Tuning a nanobody against a galectin

The target is a galectin from a laurasiatherian mammal, possibly one domain of it: MLSAWGRPTCVSRPRPWFPRTPDSPPLNLQNVPHKMSLPEGIRVGTVMRIRGVVPEKAGRFYVNLLCGEGPGGEAALHFNPRLDESTVVFNSLEQGTWGREERGSGIPFQHGQPFDVLLIATEEGFKAVVGDSEYHHFRYRIPPARVRLLEVGGDLQLQSVKIF

The starting binder is a 118-residue nanobody: EVQLVESGGGLVQPGGSLRLSCTASGMDLSDSRTGWYRQAPGNQRELAATILRTSFTHYADSVKGRFTISRDKNTVYLQMNSLKPEDTAVYYCHLNDLSSFDDDDTYWGQGTQVTVSS

Co-folded model of the target and the binder:
Amino acid sequence: MLSAWGRPTCVSRPRPWFPRTPDSPPLNLQNVPHKMSLPEGIRVGTVMRIRGVVPEKAGRFYVNLLCGEGPGGEAALHFNPRLDESTVVFNSLEQGTWGREERGSGIPFQHGQPFDVLLIATEEGFKAVVGDSEYHHFRYRIPPARVRLLEVGGDLQLQSVKIF
Amino acid sequence: EVQLVESGGGLVQPGGSLRLSCTASGMDLSDSRTGWYRQAPGNQRELAATILRTSFTHYADSVKGRFTISRDKNTVYLQMNSLKPEDTAVYYCHLNDLSSFDDDDTYWGQGTQVTVSS
């Protein structure tokens, strides 16, 4: 019986766009910084998809996976494309202190162009896929189950944040 | 309308094999996460296996090494080897449309029964 799949607890995601056919473009942009609650944290297999456009004069933007808000908060991941440095910086924030920076090879973002990022929680870390290409794998420093908030901000025009 | 049509369930002896198929119609699977959940009597539905697009797979610990998920253009498969009585369940095909910008992005099959008799 499929009644079990019919659990009515489908959680609302970021504010809905109009339903559309595959060849309709998105109709609106999200305000930034954009915050999304993750009350059950992140489990292996969780996929976070962030889509938007890099402005013509963008310096940097970020996606933060935060264990909470407020002073002394920790970030399991700081994902930080830096157009001004032609790289993407990955880091953690642990007990108020930035950890060791990891940098990917090259910059898979371009001024004025759309982007499509997947952050995938694997067994060993967060895998960043930009477009169709794996870019970097950031091994866990803080358990992903402790994450409670996704935040996107900086120099971007945000179209959507979806979590699967 | 997106529809998921499952096949391949049935009765099998312990140690046997089955191959489940789920054919999607009404959408392209190229930008999707597809997979199989299962529900045994009296239990909550649990993930068995998923594949993200064509290459990122994840398995429940209880099936690792015995089950293999794969897909082609519009069909997702679950090869189930070394089946145990504990694998007895209704298996549901599951699809997330990653391309969707709204909340209407999840689809389920009707379920197919797998019974492993001891």
């Amino acid at each position: 019986m499929l009644s079990a799949w019919g659990r009515p607890t489908c959680v609302s995601r970021p504010r809905p766009w109009f339903p559309r056919t595959p060849d309709s473009p998105p109709l609106n942009l999200q305000n930034v910084p954009h915050k999304m609650s993750l009350p059950e944290g992140i489990r292996v297999g969780t996929v976070m998809r962030i889509r938007g456009v890099v402005p013509e004069k963008a310096g940097r933007f970020y996606v933060n996976l935060l264990c909470g808000e407020g002073p002394g908060g920790e970030a399991a991941l700081h994902f930080n494309p830096r157009l001004d440095e032609s790289t993407v910086v990955f880091n953690s924030l642990e007990q108020g202190t930035w950890g060791r920076e990891e940098r990917g090879s090259g910059i898979p973002f371009q001024h004025g162009q759309p982007f499509d990022v997947l952050l995938i929680a694997t067994e060993e870390g967060f895998k960043a896929v930009v477009g169709d290409s794996e870019y970097h794998h950031f091994r866990y420093r803080i358990p992903p189950a402790r994450v409670r908030l996704l935040e996107v901000g900086g120099d971007l025009q945000l179209q959507s944040v979806k979590i699967f | 309308e997106v529809q998921l049509v499952e096949s391949g369930g049935g009765l099998v002896q312990p140690g046997g094999s089955l191959r489940l198929s789920c054919t999607a119609s009404g959408m392209d699977l190229s930008d999707s996460r597809t997979g199989w959940y299962r529900q045994a009597p009296g239990n909550q539905r649990e993930l068995a296996a998923t594949i993200l697009r064509t290459s990122f797979t994840h398995y429940a610990d209880s099936v690792k090494g015995r089950f293999t998920i794969s897909r082609d253009k519009n069909t997702v498969y679950l090869q189930m080897n070394s089946l145990k009585p504990e694998d007895t369940a209704v298996y549901y095909c599951h699809l997330n449309d990653l391309s969707s910008f709204d909340d209407d992005d999840t689809y389920w099959g009707q379920g197919t029964q797998v019974t492993v008799s001891s």

Numbering runs sequentially along each chain, with no antibody scheme. The site is a face of target strands carrying V47, R49, R51, I120, K162 and F164, bordered by loops that include a proline-rich stretch around P26. Every structure and outcome here is computed, and none is confirmed by experiment.

Q: In CDR3, binder D102 makes a backbone hydrogen bond to target K162. Is D to S at position 102 likely to gain or lose affinity?

A: It is predicted to gain. S102 keeps that bond and the binder shifts, bringing its M27 and D97 against target R20 and its S100 to target D23. Removing a negative charge may ease the approach to acidic D23. This mutant becomes the current lead.

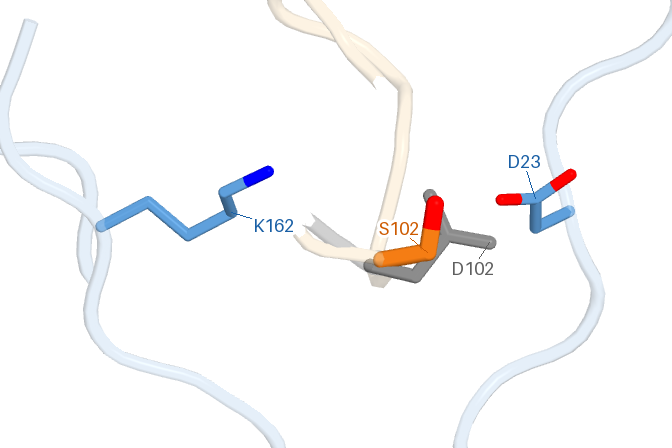
D to S at position 102 near target D23 and K162, with the old side chain gray, the new one orange and target residues blue. Dashes in these pictures mark polar contacts in a single prediction; the text counts only contacts that most of the models share.

Q: D28 in CDR1 only grazes target W17. Does D to F at position 28 impair binding in the model?

A: Yes, predicted binding is badly impaired. F28 rests on target P19 and the binder moves. Accommodating the bulky ring may disturb a better fit elsewhere.

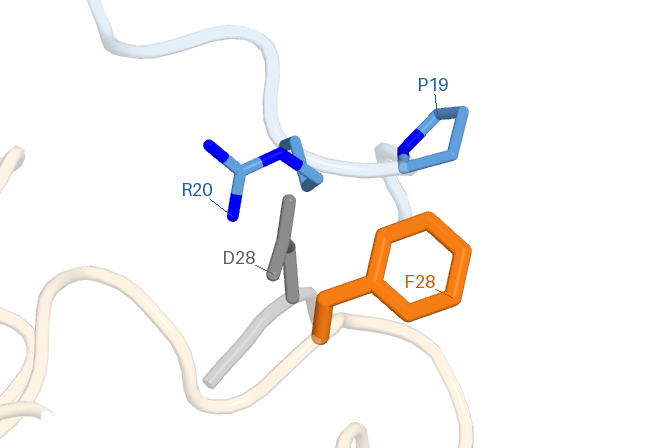
D to F at position 28, with target P19 and R20.

Q: H58 in CDR2 lies against target V44. Does H to N at position 58 strengthen or weaken the modelled complex?

A: It strengthens the modelled complex. N58 still lies against V44, so the contacts offer little explanation, though a smaller polar group may fit this loop better. The substitution joins S102 in the current lead.

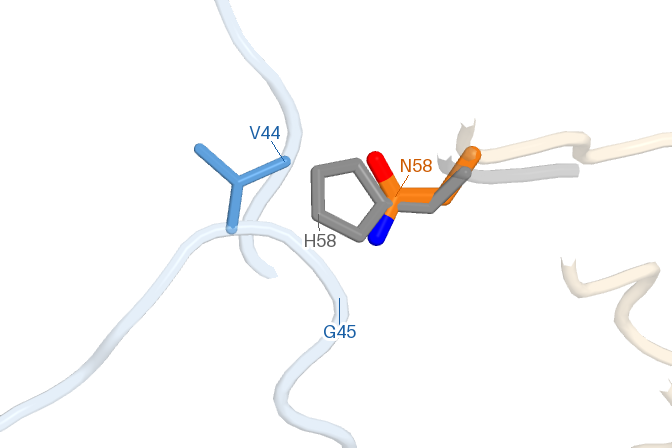
H to N at position 58, with target V44 and G45.

Q: S99 in CDR3 touches target P22 and bonds through its backbone to target R51. Does S to N at position 99 cost us any predicted binding?

A: Yes, predicted binding falls. N99 keeps the backbone bond and adds another hydrogen bond to R51, but no longer touches P22. Space may matter more here than an extra bond.

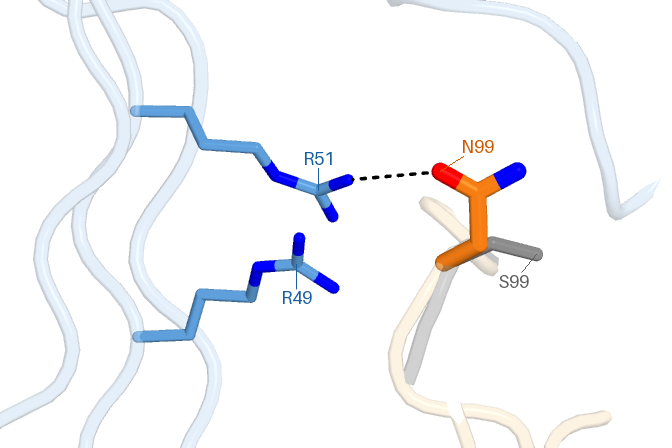
S to N at position 99, with target R49 and R51.

Q: D103 in CDR3 has no consistent contact with the target. Can D to P at position 103 be regarded as beneficial?

A: No, it is predicted to be detrimental. P103 only brushes target K162. Proline restricts the backbone and may strain the neighbouring residues that do make contact.

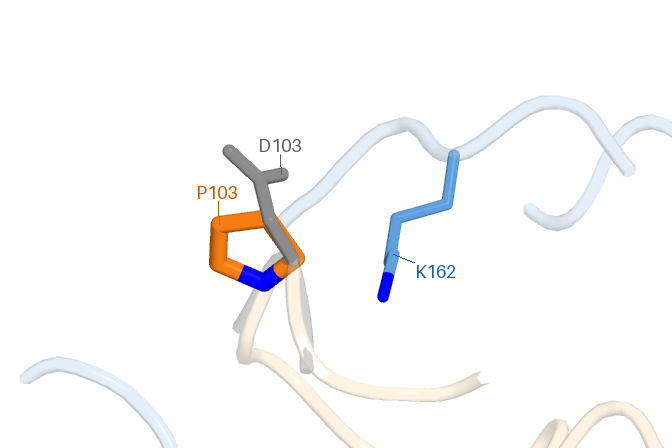
D to P at position 103, with target K162.

Q: F56 in CDR2 rests on target I120 and T122. Should I expect F to Y at position 56 to leave binding intact, or change it?

A: Expect it to stay about the same. Y56 lies on target I120 and K127 and hydrogen-bonds to E134. Either ring seems to cover I120 adequately, and the current lead keeps F56.

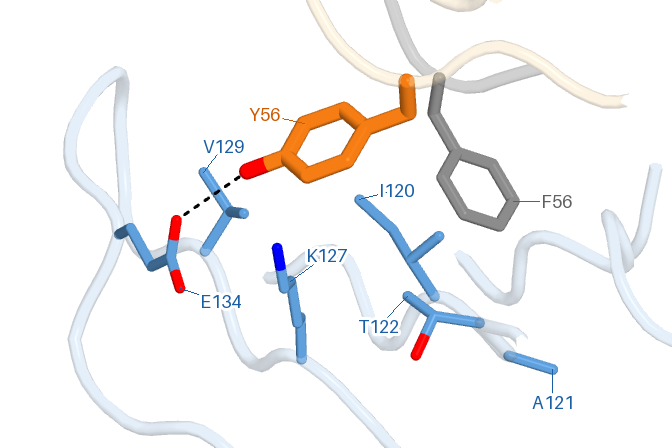
F to Y at position 56, with target I120, T122, K127 and E134.

Q: M27 in CDR1 lightly touches target P19 and R20. Is M to R at position 27 likely to gain or lose affinity?

A: It is predicted to lose. R27 finds no lasting contact, perhaps because its positive charge is unwelcome near target R20.

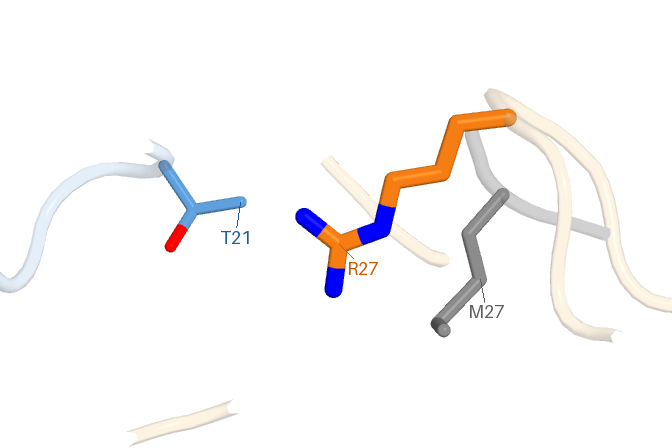
M to R at position 27, with target T21.

Q: F101 in CDR3 nestles among target D23 through P26, R51 and S160. Does F to Q at position 101 impair predicted binding?

A: Yes, predicted binding drops sharply. Q101 lies against target R20 instead, and the binder moves. Its R53 gains contacts with target D116 and L118, but R33 loses its bond to target F164, and S99 and S100 lose theirs to R51. The ring probably anchors CDR3 between loop and strands in a way a flexible amide cannot.

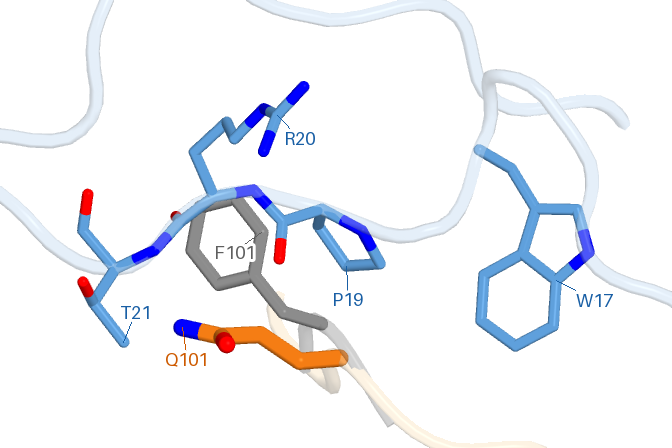
F to Q at position 101, with target W17, P19, R20 and T21.

Q: In CDR3, D97 forms a salt bridge with target R20, while L98 lies on target F164 and makes a backbone bond to R49. Do D to N at position 97 and L to P at position 98 together strengthen or weaken the complex?

A: They greatly weaken the predicted complex, and the model cannot place the binder reliably. Asparagine lacks the charge for a salt bridge, and proline lacks a backbone NH for strand-like pairing. Either could be responsible.

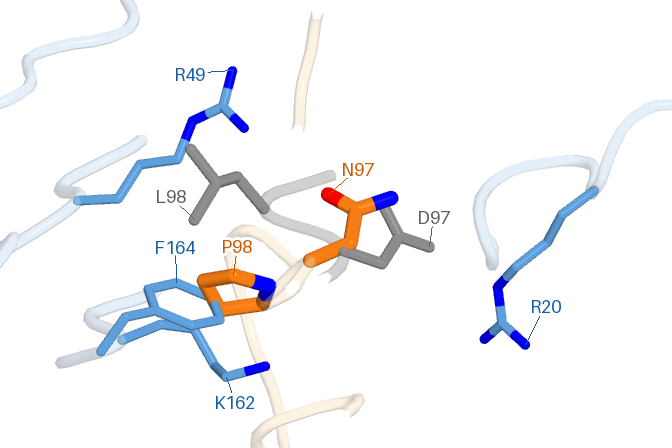
D to N at position 97 and L to P at position 98, with target R20, R49, K162 and F164.

Q: R53 in CDR2 pairs with target D132 but also sits near the like charge of target R49. Does R to Y at position 53 cost us anything?

A: Yes, predicted binding falls steeply, with no trustworthy binding orientation. Whatever repulsion is relieved, a rigid ring may fit poorly where a flexible, charged chain sat.

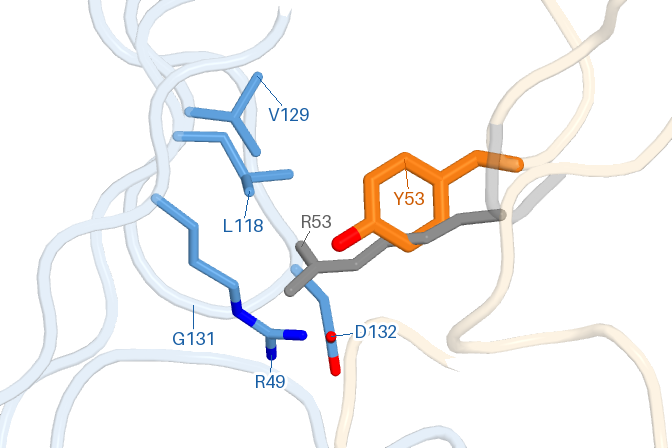
R to Y at position 53, with target R49, L118 and D132.

Q: D104 in CDR3 makes only glancing contact with target R20. Can D to Y at position 104 be regarded as beneficial?

A: No, it is predicted to be inconsequential, and D104 stays. Y104 just skims target F18, suggesting a peripheral position. The bridge from binder R53 to target D132 also disappears, so its loss alone probably does not explain the previous mutant.

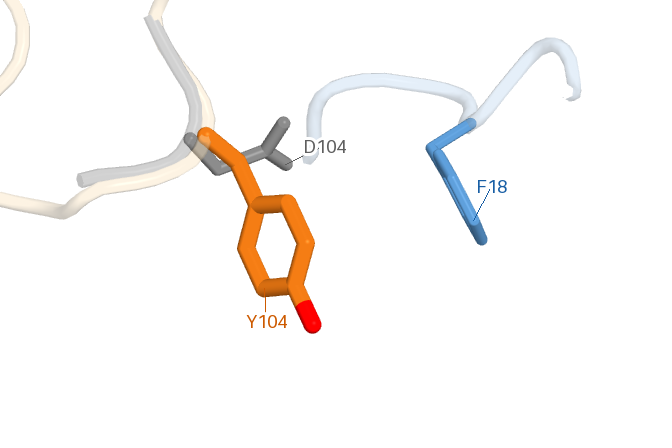
D to Y at position 104, with target F18.

Q: Binder S99 still touches target P22 and bonds to R51. Should I expect S to E at position 99 to leave binding intact, or change it?

A: Expect a large change for the worse. E99 keeps the backbone bond, but forms no salt bridge with R51, and the binder shifts. Both asparagine and glutamate give up the P22 contact, suggesting that this spot suits a small side chain.

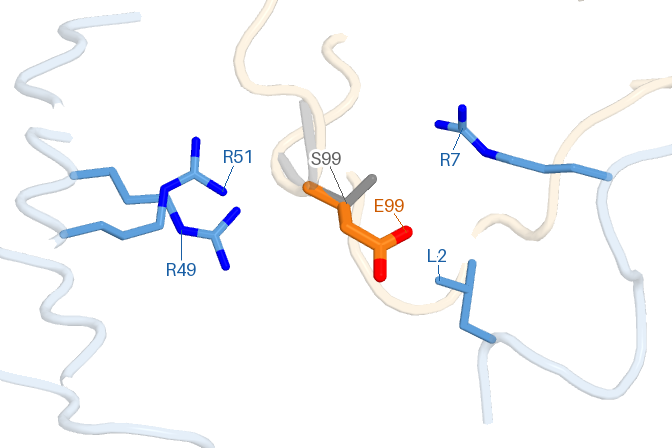
S to E at position 99, with target R7, R49 and R51.

Q: In CDR1, D31 forms a salt bridge with target R49, while R33 lies on target F164 and bonds to the backbone of G45 and F164. Are D to L at position 31 and R to I at position 33 together likely to gain or lose affinity?

A: They are predicted to lose a great deal, and no dependable arrangement of the complex emerges. Neither hydrophobic side chain can supply those polar bonds, though this mutant cannot apportion the loss.

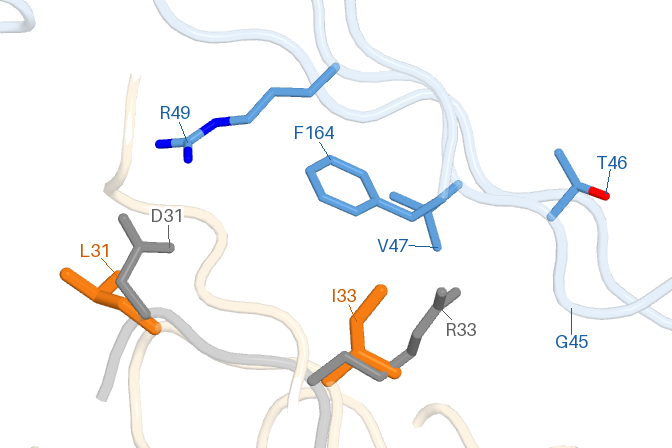
D to L at position 31 and R to I at position 33, with target G45, R49 and F164.

Q: L98 lies on target F164, and the backbones of L98 and S100 bond to target R49, R51 and K162. Do L to M at position 98 and S to A at position 100 together impair binding?

A: No, they improve predicted binding, and both enter the current lead. The contacts are unchanged. Flexible methionine may settle better on F164, and backbone bonds need no serine hydroxyl, but neither substitution can be credited alone.

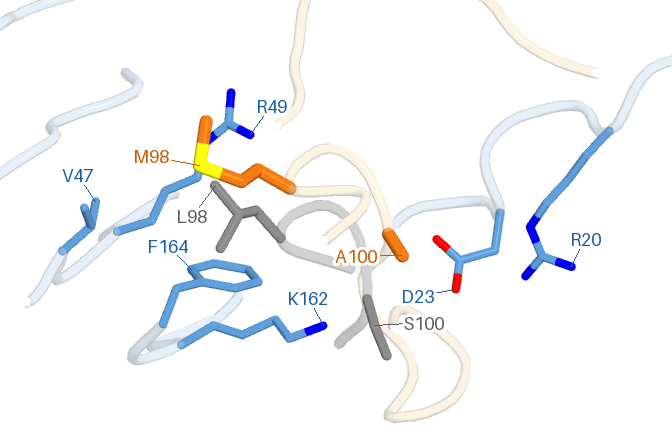
L to M at position 98 and S to A at position 100, with target R49, K162 and F164.

Q: Binder D31 pairs with target R49, and F101 sits between the target's D23 to P26 loop and R51. Do D to R at position 31 and F to D at position 101 together strengthen or weaken the complex?

A: They strongly weaken the predicted complex. The binder shifts, with R31 pairing with target D116 and D132, and D101 with R49 and R51. These salt bridges apparently cannot replace the original charge pair, the ring's packing and the lost backbone bonds from A100 to R51 and S102 to D23.

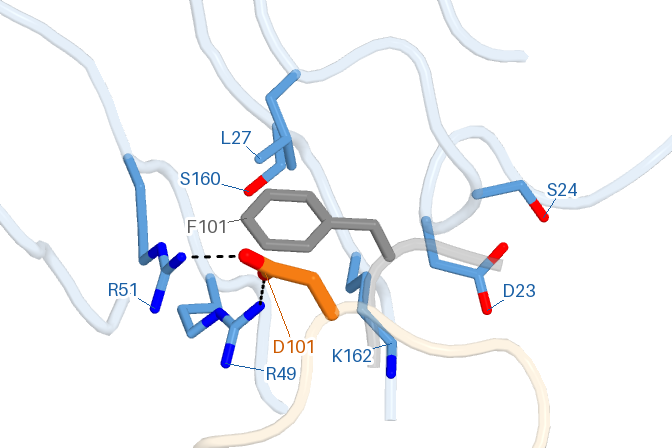
F to D at position 101, with target D23, S24, R49 and R51.

Q: Starting again from the current lead, where D31 pairs with target R49, does D to R at position 31 alone cost us anything?

A: Yes, the predicted loss is large. R31 has no stable partner, the binder moves, and F101 loses touch with target D23. Reversing this charge is enough by itself, probably because it turns attraction to R49 into repulsion.

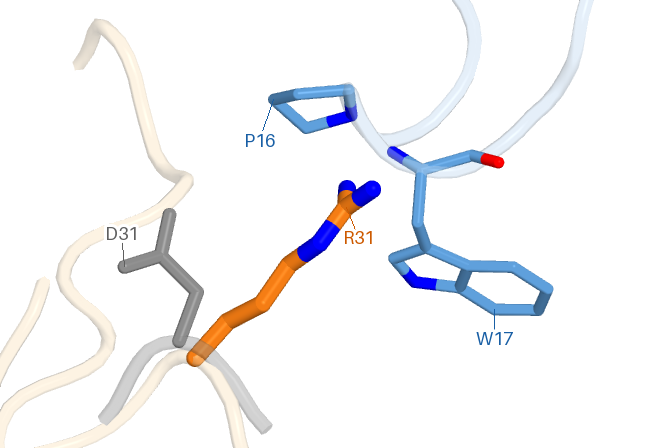
D to R at position 31, with target P16 and W17.

The best design carries four substitutions: H to N at position 58, L to M at position 98, S to A at position 100 and D to S at position 102. Its interface is confidently modelled, and it is predicted to bind far better than the start.

Its sequence is: EVQLVESGGGLVQPGGSLRLSCTASGMDLSDSRTGWYRQAPGNQRELAATILRTSFTNYADSVKGRFTISRDKNTVYLQMNSLKPEDTAVYYCHLNDMSAFSDDDTYWGQGTQVTVSS

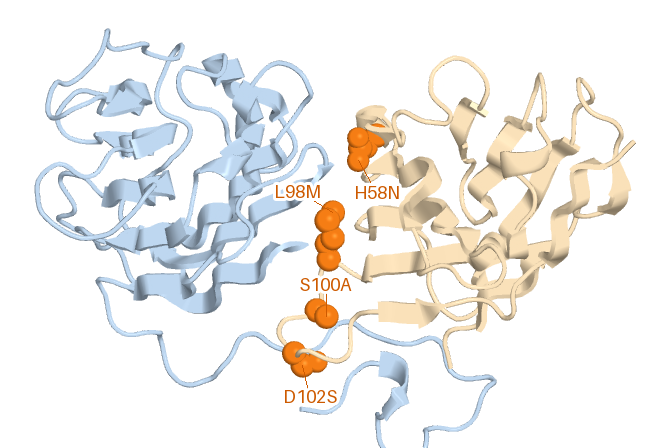
The final complex, with the target pale blue, the binder pale orange and the substituted side chains as orange spheres.

The predictions favor a binder whose CDR3 backbone, from 98 to 102, bonds to target R49, R51, K162 and D23. Along that stretch they favor hydrophobic M98 on target F164, small uncharged residues at 99, 100 and 102, and aromatic F101 between the proline-rich loop and R51.

Around this core, the best model pairs binder D31, D97 and D105 with target R49, R20 and K162, respectively. It keeps R33 at target F164, R53 in CDR2, a ring at 56 over target I120, and compact, polar N58 at target V44. The predictions argue against positive charge at 27 or 31, bulky rings at 28 or 53, larger side chains at 99, proline at 103, and trading the ring at 101 for a polar group.